Researcher: The target is an LptE family protein from a Phycisphaerae bacterium: MTTLRNLTQLAAFALAAAAWSGCTGGQLGGYTQKSQYRTGIKTVAVPIWTRGKDVYRRGVELRLTEALQKRIELDTPYKVASKSTAHTEIVGRIDLIEQQVLSFDTDTGLPREREIIMMVSFTWSDLRTGEPIVDWTTLRVAGTYRPHEPLNQDFFQGSEVVVNRIAKRIVERMEQDW

The starting design is a 63-residue minibinder: NSFLNMKITKEEYEEAKKERKEYRKIFKRLLKNPDKYGVSKEEVEEHQKEFYQEISLLMSKYQ

Folding the sequences together gives this model.
């Protein structure tokens, strides 16, 4: 009587216990209860970003810094604060800005559409512990603009799209990945 | 070697003038309330000084 029958009853009991465990510790419970953003952090400092030595477009780092700060305030529970008071810090740099012509106007021979590619690197660190929250991460982001009729866009206008897209991508990386 | 730098075109000069105008607005915004942006006034002023030095040098290459 100490045979396969006892193993079968133990297996049935184990299956029932597994079903109960799944209900209490499942991914669904954790997913529905967690914030998209970390709850122990309230403030972030975003010092003015730097430019790499080969980045000749002055001031883009200021625009990126401001765009990131605005999007943090808009899209996250975090608040921007000075480095002296913030819980955390984002430090970043613009590594590279490139432009290229995507197409030409057949009538004028002038560029119809240009592409701007930016590579940036950043880290997000807990200033209270010294630990990185997001290790150094490189992003490559592109955007386009039309330098001639009818839009007559310049680099400042064309790069605005890329800068805002970078800021969005950074804020998305500030989410907890559960 | 700065005297070997090429002159800039009229188009490049006009673009630099527009760029300077746009960044003047940005610096004005940052300096009005630097605490809103989590930066110090001194930090913004240092970046402003560097920006104007760079763009003034570029624009001086127009003949």
């Amino acid at each position: 009587m100490t045979t396969l029958r006892n193993l079968t009853q133990l297996a049935a009991f184990a299956l029932a216990a597994a079903a109960w465990s799944g209900c209490t510790g499942g991914q669904l419970g954790g997913y529905t209860q967690k914030s998209q953003y970390r709850t122990g952090i309230k403030t972030v400092a975003v010092p003015i970003w730097t430019r790499g030595k080969d980045v000749y477009r002055r001031g883009v780092e200021l625009r990126l810094t401001e765009a990131l700060q605005k999007r943090i305030e808009l899209d996250t529970p975090y608040k921007v604060a000075s480095k002296s008071t913030a819980h955390t810090e984002i430090v970043g740099r613009i590594d590279l800005i490139e432009q290229q012509v995507l197409s030409f106007d057949t009538d004028t021979g002038l560029p119809r559409e240009r592409e701007i590619i930016m590579m940036v690197s950043f880290t997000w660190s807990d200033l209270r512990t010294g630990e990185p929250i997001v290790d150094w991460t490189t992003l490559r982001v592109a955007g386009t603009y039309r330098p001639h009729e009818p839009l007559n866009q310049d680099f400042f206008q064309g790069s605005e799209v890329v800068v805002n897209r970078i800021a969005k991508r950074i804020v998305e990386r500030m989410e907890q990945d559960w | 070697n700065s005297f070997l730098n090429m002159k800039i075109t009229k188009e490049e000069y006009e673009e630099a003038k527009k760029e300077r105008k746009e960044y003047r607005k940005i610096f004005k915004r940052l300096l009005k309330n630097p605490d809103k942006y989590g930066v110090s006034k001194e930090e913004v002023e240092e970046h402003q000084k560097e920006f104007y030095q760079e763009i003034s040098l570029l624009m001086s290459k127009y003949q």

How does it sit?

Modeller: Two helices and their connecting loop meet the target. On the first helix, E15, K18, E19 and R29 form salt bridges with target R57, D154, R58 and E66, respectively. Binder Y23 hydrogen-bonds to the backbone of target G59 and V60, while binder F27 rests against target L62. Loop residue Y37 reaches target E66 and Q69, and the second helix covers target I48, R51 and R58. All structures and outcomes here are computed, and none has been confirmed by experiment.

Researcher: If we substitute E to M at position 54, should we expect the binder to improve?

Modeller: No, expect a steep decline. E54, on the second helix, forms a salt bridge with target R51 and lies against target R58. With methionine, no reliable complex is predicted, which suggests that a negative charge matters between these arginines.

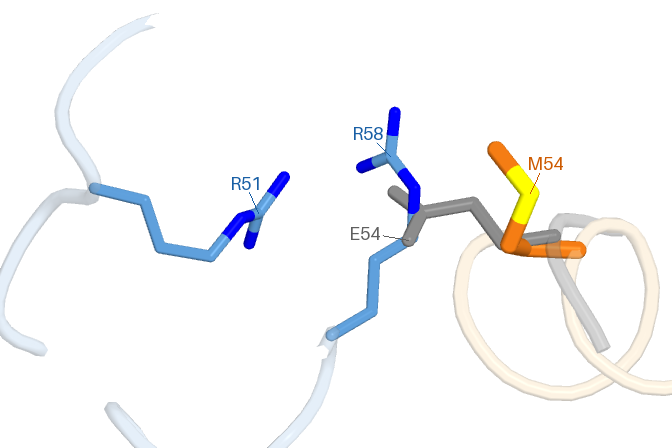
E to M at position 54 beside target R51 and R58, with the old side chain gray, the new one orange and target residues blue. These views use one predicted model apiece and draw its polar contacts as dashes; the text follows the consensus of the predictions, so the two can differ.

Researcher: Do E to Y at position 22 and E to D at position 43 leave the target bound more firmly than the parent does?

Modeller: No, far less firmly, by prediction. In the parent, E22 leans on target F156, and E43 hydrogen-bonds to the backbone of target I48. The variant has no dependable placement. Tyrosine adds bulk and aspartate shortens the reach, but their effects cannot be separated.

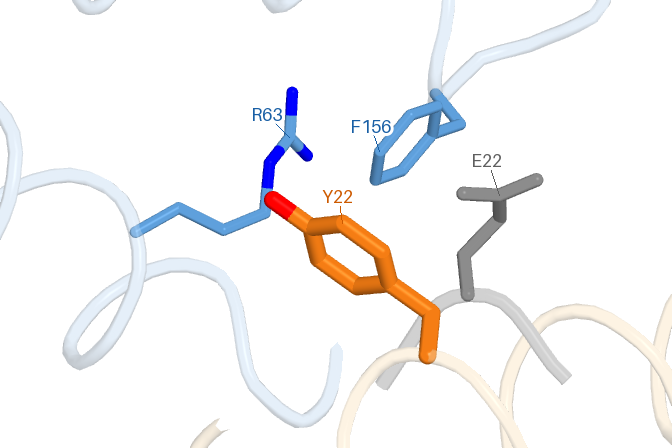
E to Y at position 22, with target R63 and F156.

Researcher: What are F to Y at position 27 and S to T at position 40 likely to do to binding?

Modeller: Likely enhance it, so both substitutions enter the parent. Y27 keeps the first helix's aromatic contact with target L62, and loop position 40 has no lasting target contact before or after. Binder H47 gains a hydrogen bond to target E61. That may help, though neither substitution can be credited alone.

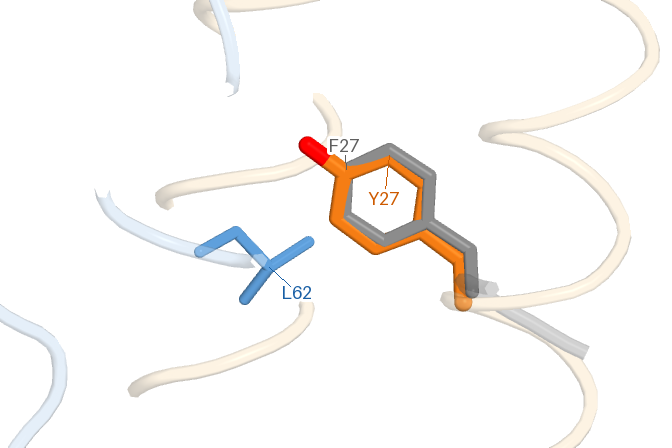
F to Y at position 27, with target L62.

Researcher: Predict the consequence of I to Y at position 55 for target engagement.

Modeller: Probably much weaker engagement. Both side chains lie against target R58 from the second helix, but with tyrosine, binder E15 and E19 lose their salt bridges to target R57 and R58. I infer that isoleucine's compact, branched shape better suits this arginine loop.

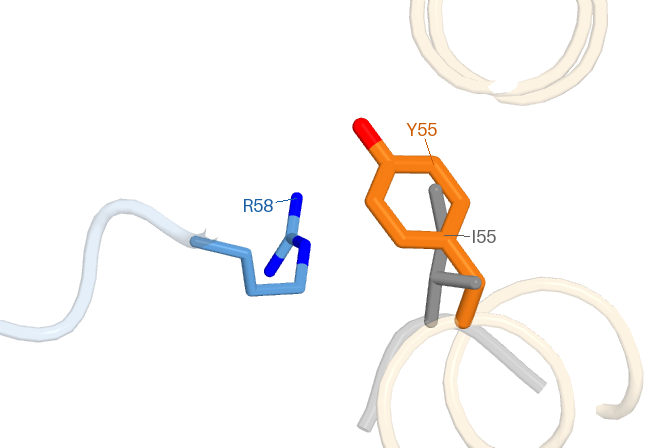
I to Y at position 55, with target R58.

Researcher: How do E to L at position 19, Y to K at position 37 and I to M at position 55 affect complex formation?

Modeller: It is predicted to be strongly disfavoured, with no trustworthy arrangement. Leucine cannot reproduce E19's salt bridge to target R58. The other substitutions alter the loop residue whose backbone bonds to target Q69 and another neighbour of target R58, so the blame could be shared.

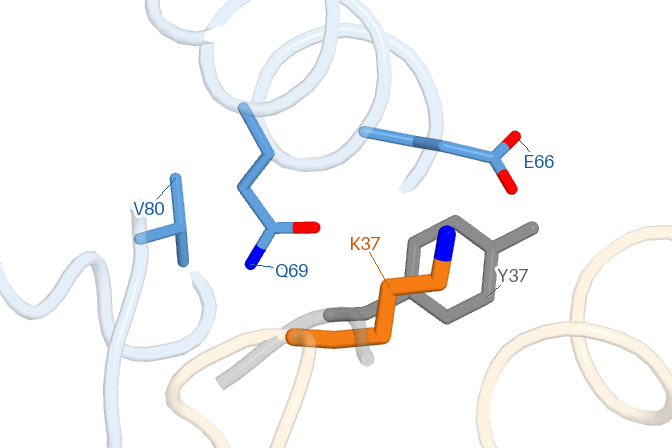
Y to K at position 37, with target E66, Q69 and V80.

Researcher: In what direction, if any, do Y to Q at position 37 and I to Q at position 55 move binding?

Modeller: Downward, in the prediction. Q37 keeps the backbone hydrogen bond to target Q69, which needs no particular side chain. Q55 loses steady contact with target R58, and binder E19 switches from that arginine to target R57. Lost hydrophobic surface at either position may contribute.

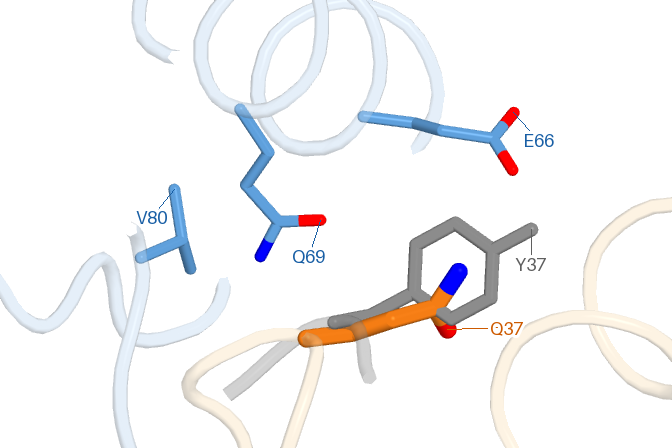
Y to Q at position 37, with target E66, Q69 and V80.

Researcher: With E to Q at position 15 and E to N at position 22, should we expect improvement?

Modeller: No, expect a large decline. E15's salt bridge to target R57 disappears, and Q15 only grazes target D154. N22 still meets target F156. Removing two negative charges from the first helix plausibly suits this arginine-rich surface poorly.

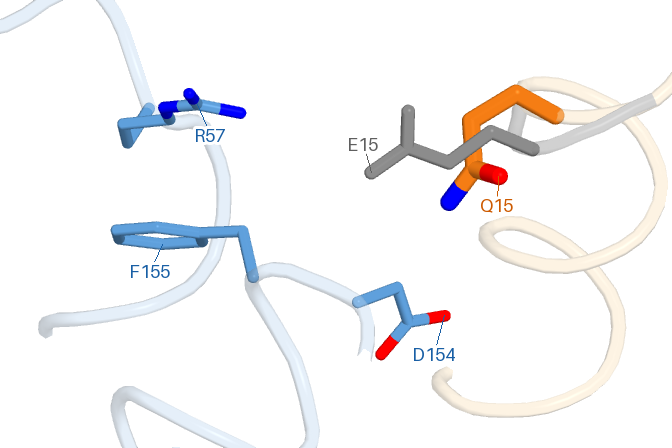
E to Q at position 15, with target R57, D154 and F155.

Researcher: Is the target held more firmly with K to Q at position 36, E to K at position 43 and L to F at position 58?

Modeller: Yes, more firmly as modelled, and this round carries all three forward. Loop position 36 has no steady target contact either way. K43 gives up glutamate's backbone hydrogen bond and merely brushes target I48. Binder F58 lies against target R58, which leucine scarcely reached, and binder E19 adds a salt bridge to target R57. Aromatic rings pair well with arginine, but that contribution is not isolated.

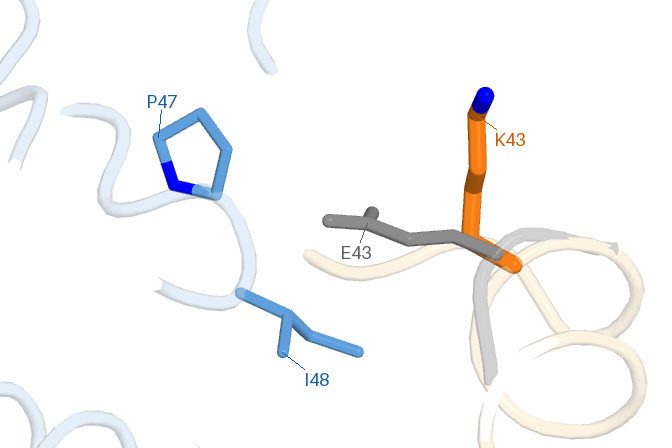
E to K at position 43, with target P47 and I48.

Researcher: What's the likely effect on binding of F to K at position 51 and F to H at position 58?

Modeller: Likely a sharp reduction. Binder F51 covers target R58 and G59. Lysine hydrogen-bonds to that arginine's backbone but leaves the glycine, while binder H58 loses steady contact. The binder shifts, and its E19 loses both salt bridges. A positive charge probably serves worse than a hydrophobic ring beside arginine.

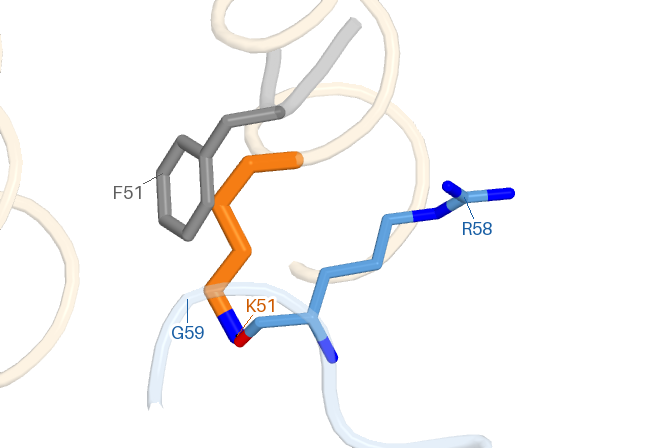
F to K at position 51, with target R58 and G59.

Researcher: Predict target engagement after E to K at position 15, Y to L at position 27 and F to D at position 51.

Modeller: Probably far weaker, and no credible complex emerges. K15 reverses the charge that paired with target R57, while the other substitutions remove the rings against target L62 and over target R58 and G59. Any of these could be responsible.

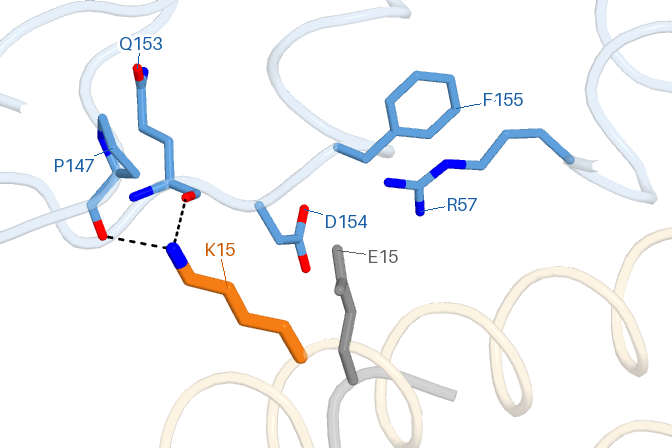
E to K at position 15, with target R57, P147, Q153, D154 and F155.

Researcher: What happens to complex formation with E to D at position 22, I to Y at position 26 and F to Y at position 51?

Modeller: It is predicted to be heavily disfavoured. D22 still touches target F156 but sits near the like-charged target D154. Y26 retains isoleucine's contacts with target L62 and R63, adding F156 and a hydrogen bond to E66. However, binder Y51 hardly reaches target R58, binder Y23 loses its bond to target G59, and binder Y27 leaves target L62. The new contacts apparently fail to offset these losses.

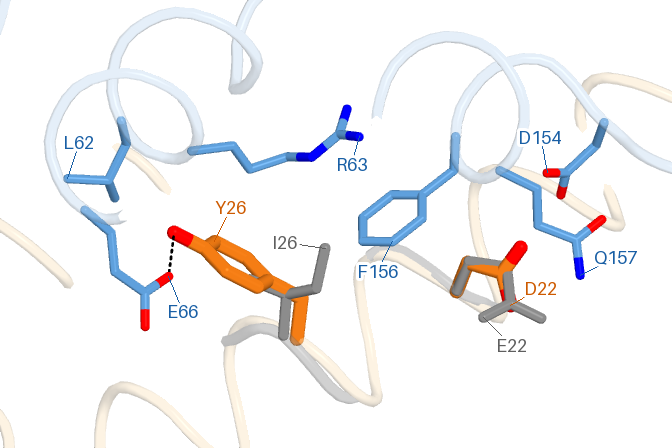
I to Y at position 26 and E to D at position 22, with the old binder laid onto the new pose, beside target L62, R63, E66, D154, F156 and Q157.

Researcher: Which way, if any, does binding move with E to Q at position 19 and Y to F at position 23?

Modeller: Far downward, by prediction, with no convincing placement. Glutamine lacks the charge that bridges target R57 and R58. Phenylalanine lacks the hydroxyl that bonds to the backbone of target G59 and V60. Shape is largely preserved, so I suspect the lost polar interactions.

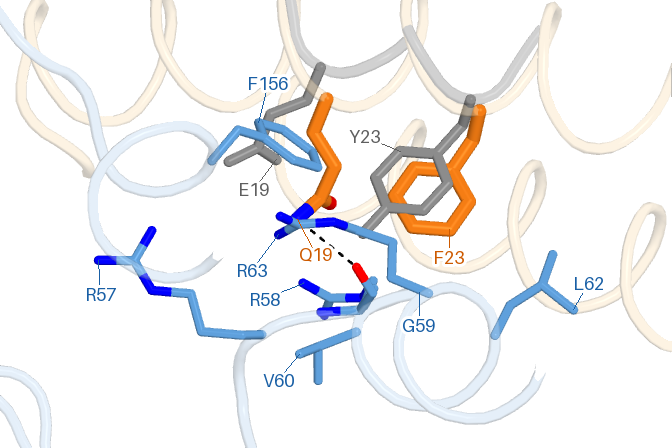
Y to F at position 23 and E to Q at position 19, with target R57, R58, G59, V60, L62, R63 and F156.

Researcher: Should we expect H to K at position 47 to improve the binder?

Modeller: No, expect a large drop. H47, on the second helix, touches target I48 and L62 and hydrogen-bonds to target E61. Lysine keeps the first contact and makes a salt bridge with target E61, but leaves target L62. The ring's fit seems worth more than the charge pair.

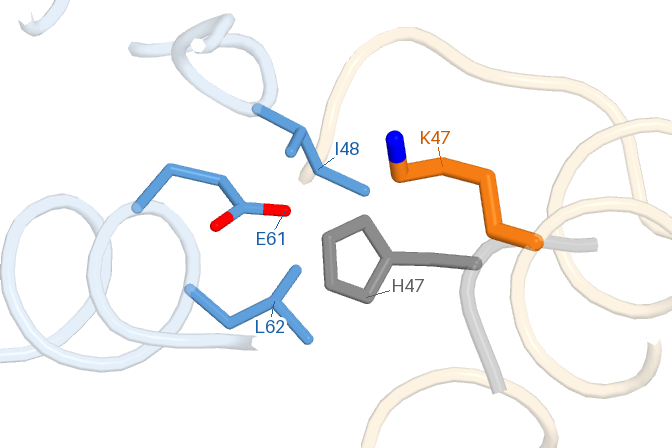
H to K at position 47, with target I48, E61 and L62.

Researcher: Do E to Y at position 22 and I to K at position 26 hold the target more firmly than the parent?

Modeller: No, the predicted hold is much looser. Y22 keeps target F156 and adds target R63. K26 stays against target L62 and gains a salt bridge to target E66, but loses target R63. Isoleucine may fit this spot better, though the contacts do not explain so large a fall.

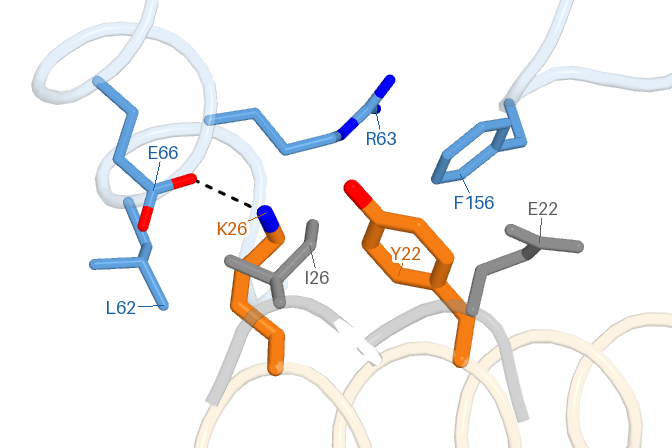
I to K at position 26 and E to Y at position 22, with target L62, R63, E66 and F156.

Researcher: What are F to L at position 51 and F to W at position 58 likely to do to binding?

Modeller: Likely diminish it greatly. Binder L51 still meets target R58 and G59, and binder W58 still meets target R58. Elsewhere, binder L30 loses target L62. With the local contacts retained, the cause is unclear.

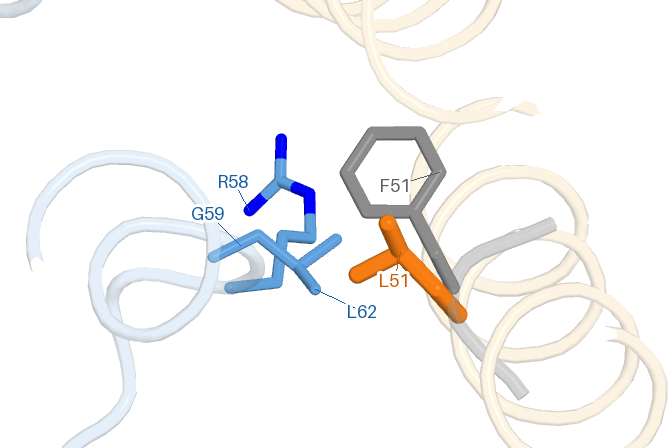
F to L at position 51, with target R58, G59 and L62.

Researcher: Predict the consequence of E to T at position 19 for engagement.

Modeller: Probably much weaker engagement, with no reliable complex. E19 bridges target R57 and R58 and touches target F156, whereas threonine is short and neutral. This lone substitution agrees with the rounds containing leucine or glutamine here, suggesting that the charge is needed.

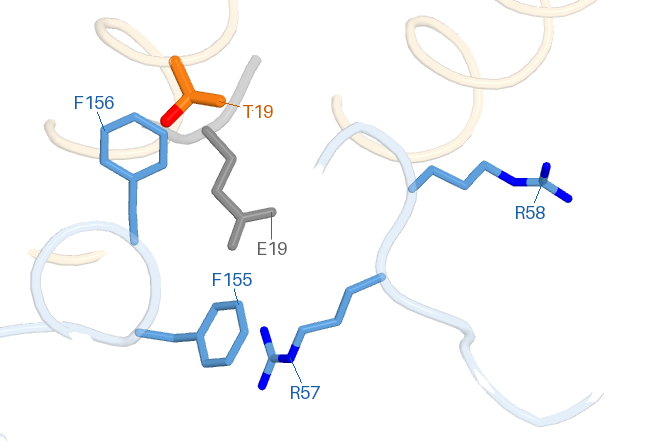
E to T at position 19, with target R57, R58, F155 and F156.

Researcher: And how does L to F at position 30 affect complex formation?

Modeller: It is predicted to be favoured, and this becomes the parent. On the first helix, phenylalanine keeps leucine's contact with target L62 and extends to target E66. Binder I26 gains target F156, and binder Y37 gains a hydrogen bond to target E66. The larger ring probably fills space along the target helix and settles its neighbours.

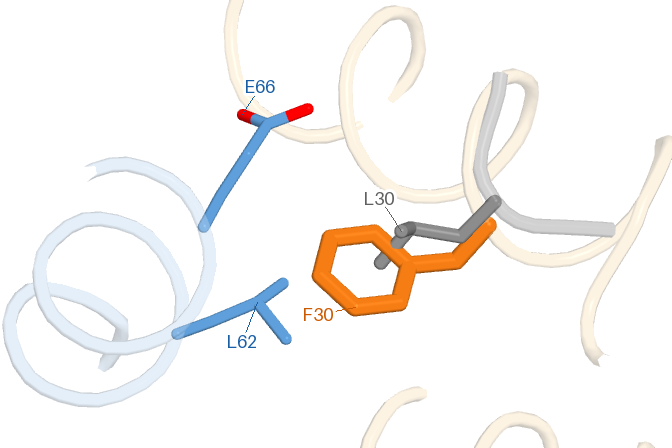
L to F at position 30, with target L62 and E66.

Researcher: Which design is best overall?

Modeller: The one carrying Y27, F30, Q36, T40, K43 and F58, with a confidently modelled interface and far better predicted binding than the start: NSFLNMKITKEEYEEAKKERKEYRKIYKRFLKNPDQYGVTKEKVEEHQKEFYQEISLFMSKYQ

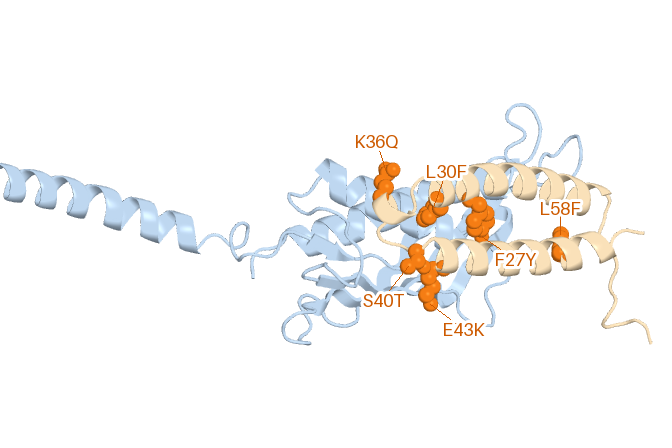
The final complex, with the target pale blue, the binder pale orange and side chains that differ from the start as orange spheres.

Researcher: What does this target want from a binder?

Modeller: The predictions favour glutamates at binder positions 19 and 54, facing the target's loop arginines R51, R57 and R58. They also favour hydrophobic cover around target L62, supplied by binder I26, Y27, F30 and H47, with the histidine also bonding to target E61. Single substitutions support the choices at 19, 30, 47 and 54, and isoleucine over tyrosine at 55.

Evidence from combined substitutions supports keeping binder Y23 for the target backbone, F51 over target R58 and G59, Y37 by target E66 and Q69, and E15 and E22 near target F155 and F156. Binder F58 is less certain, since it is not among the final interface contacts.

The predictions argue against neutralising those glutamates, trading a well-fitted hydrophobic or ring side chain for lysine to gain a salt bridge, or assuming that extra bulk helps everywhere.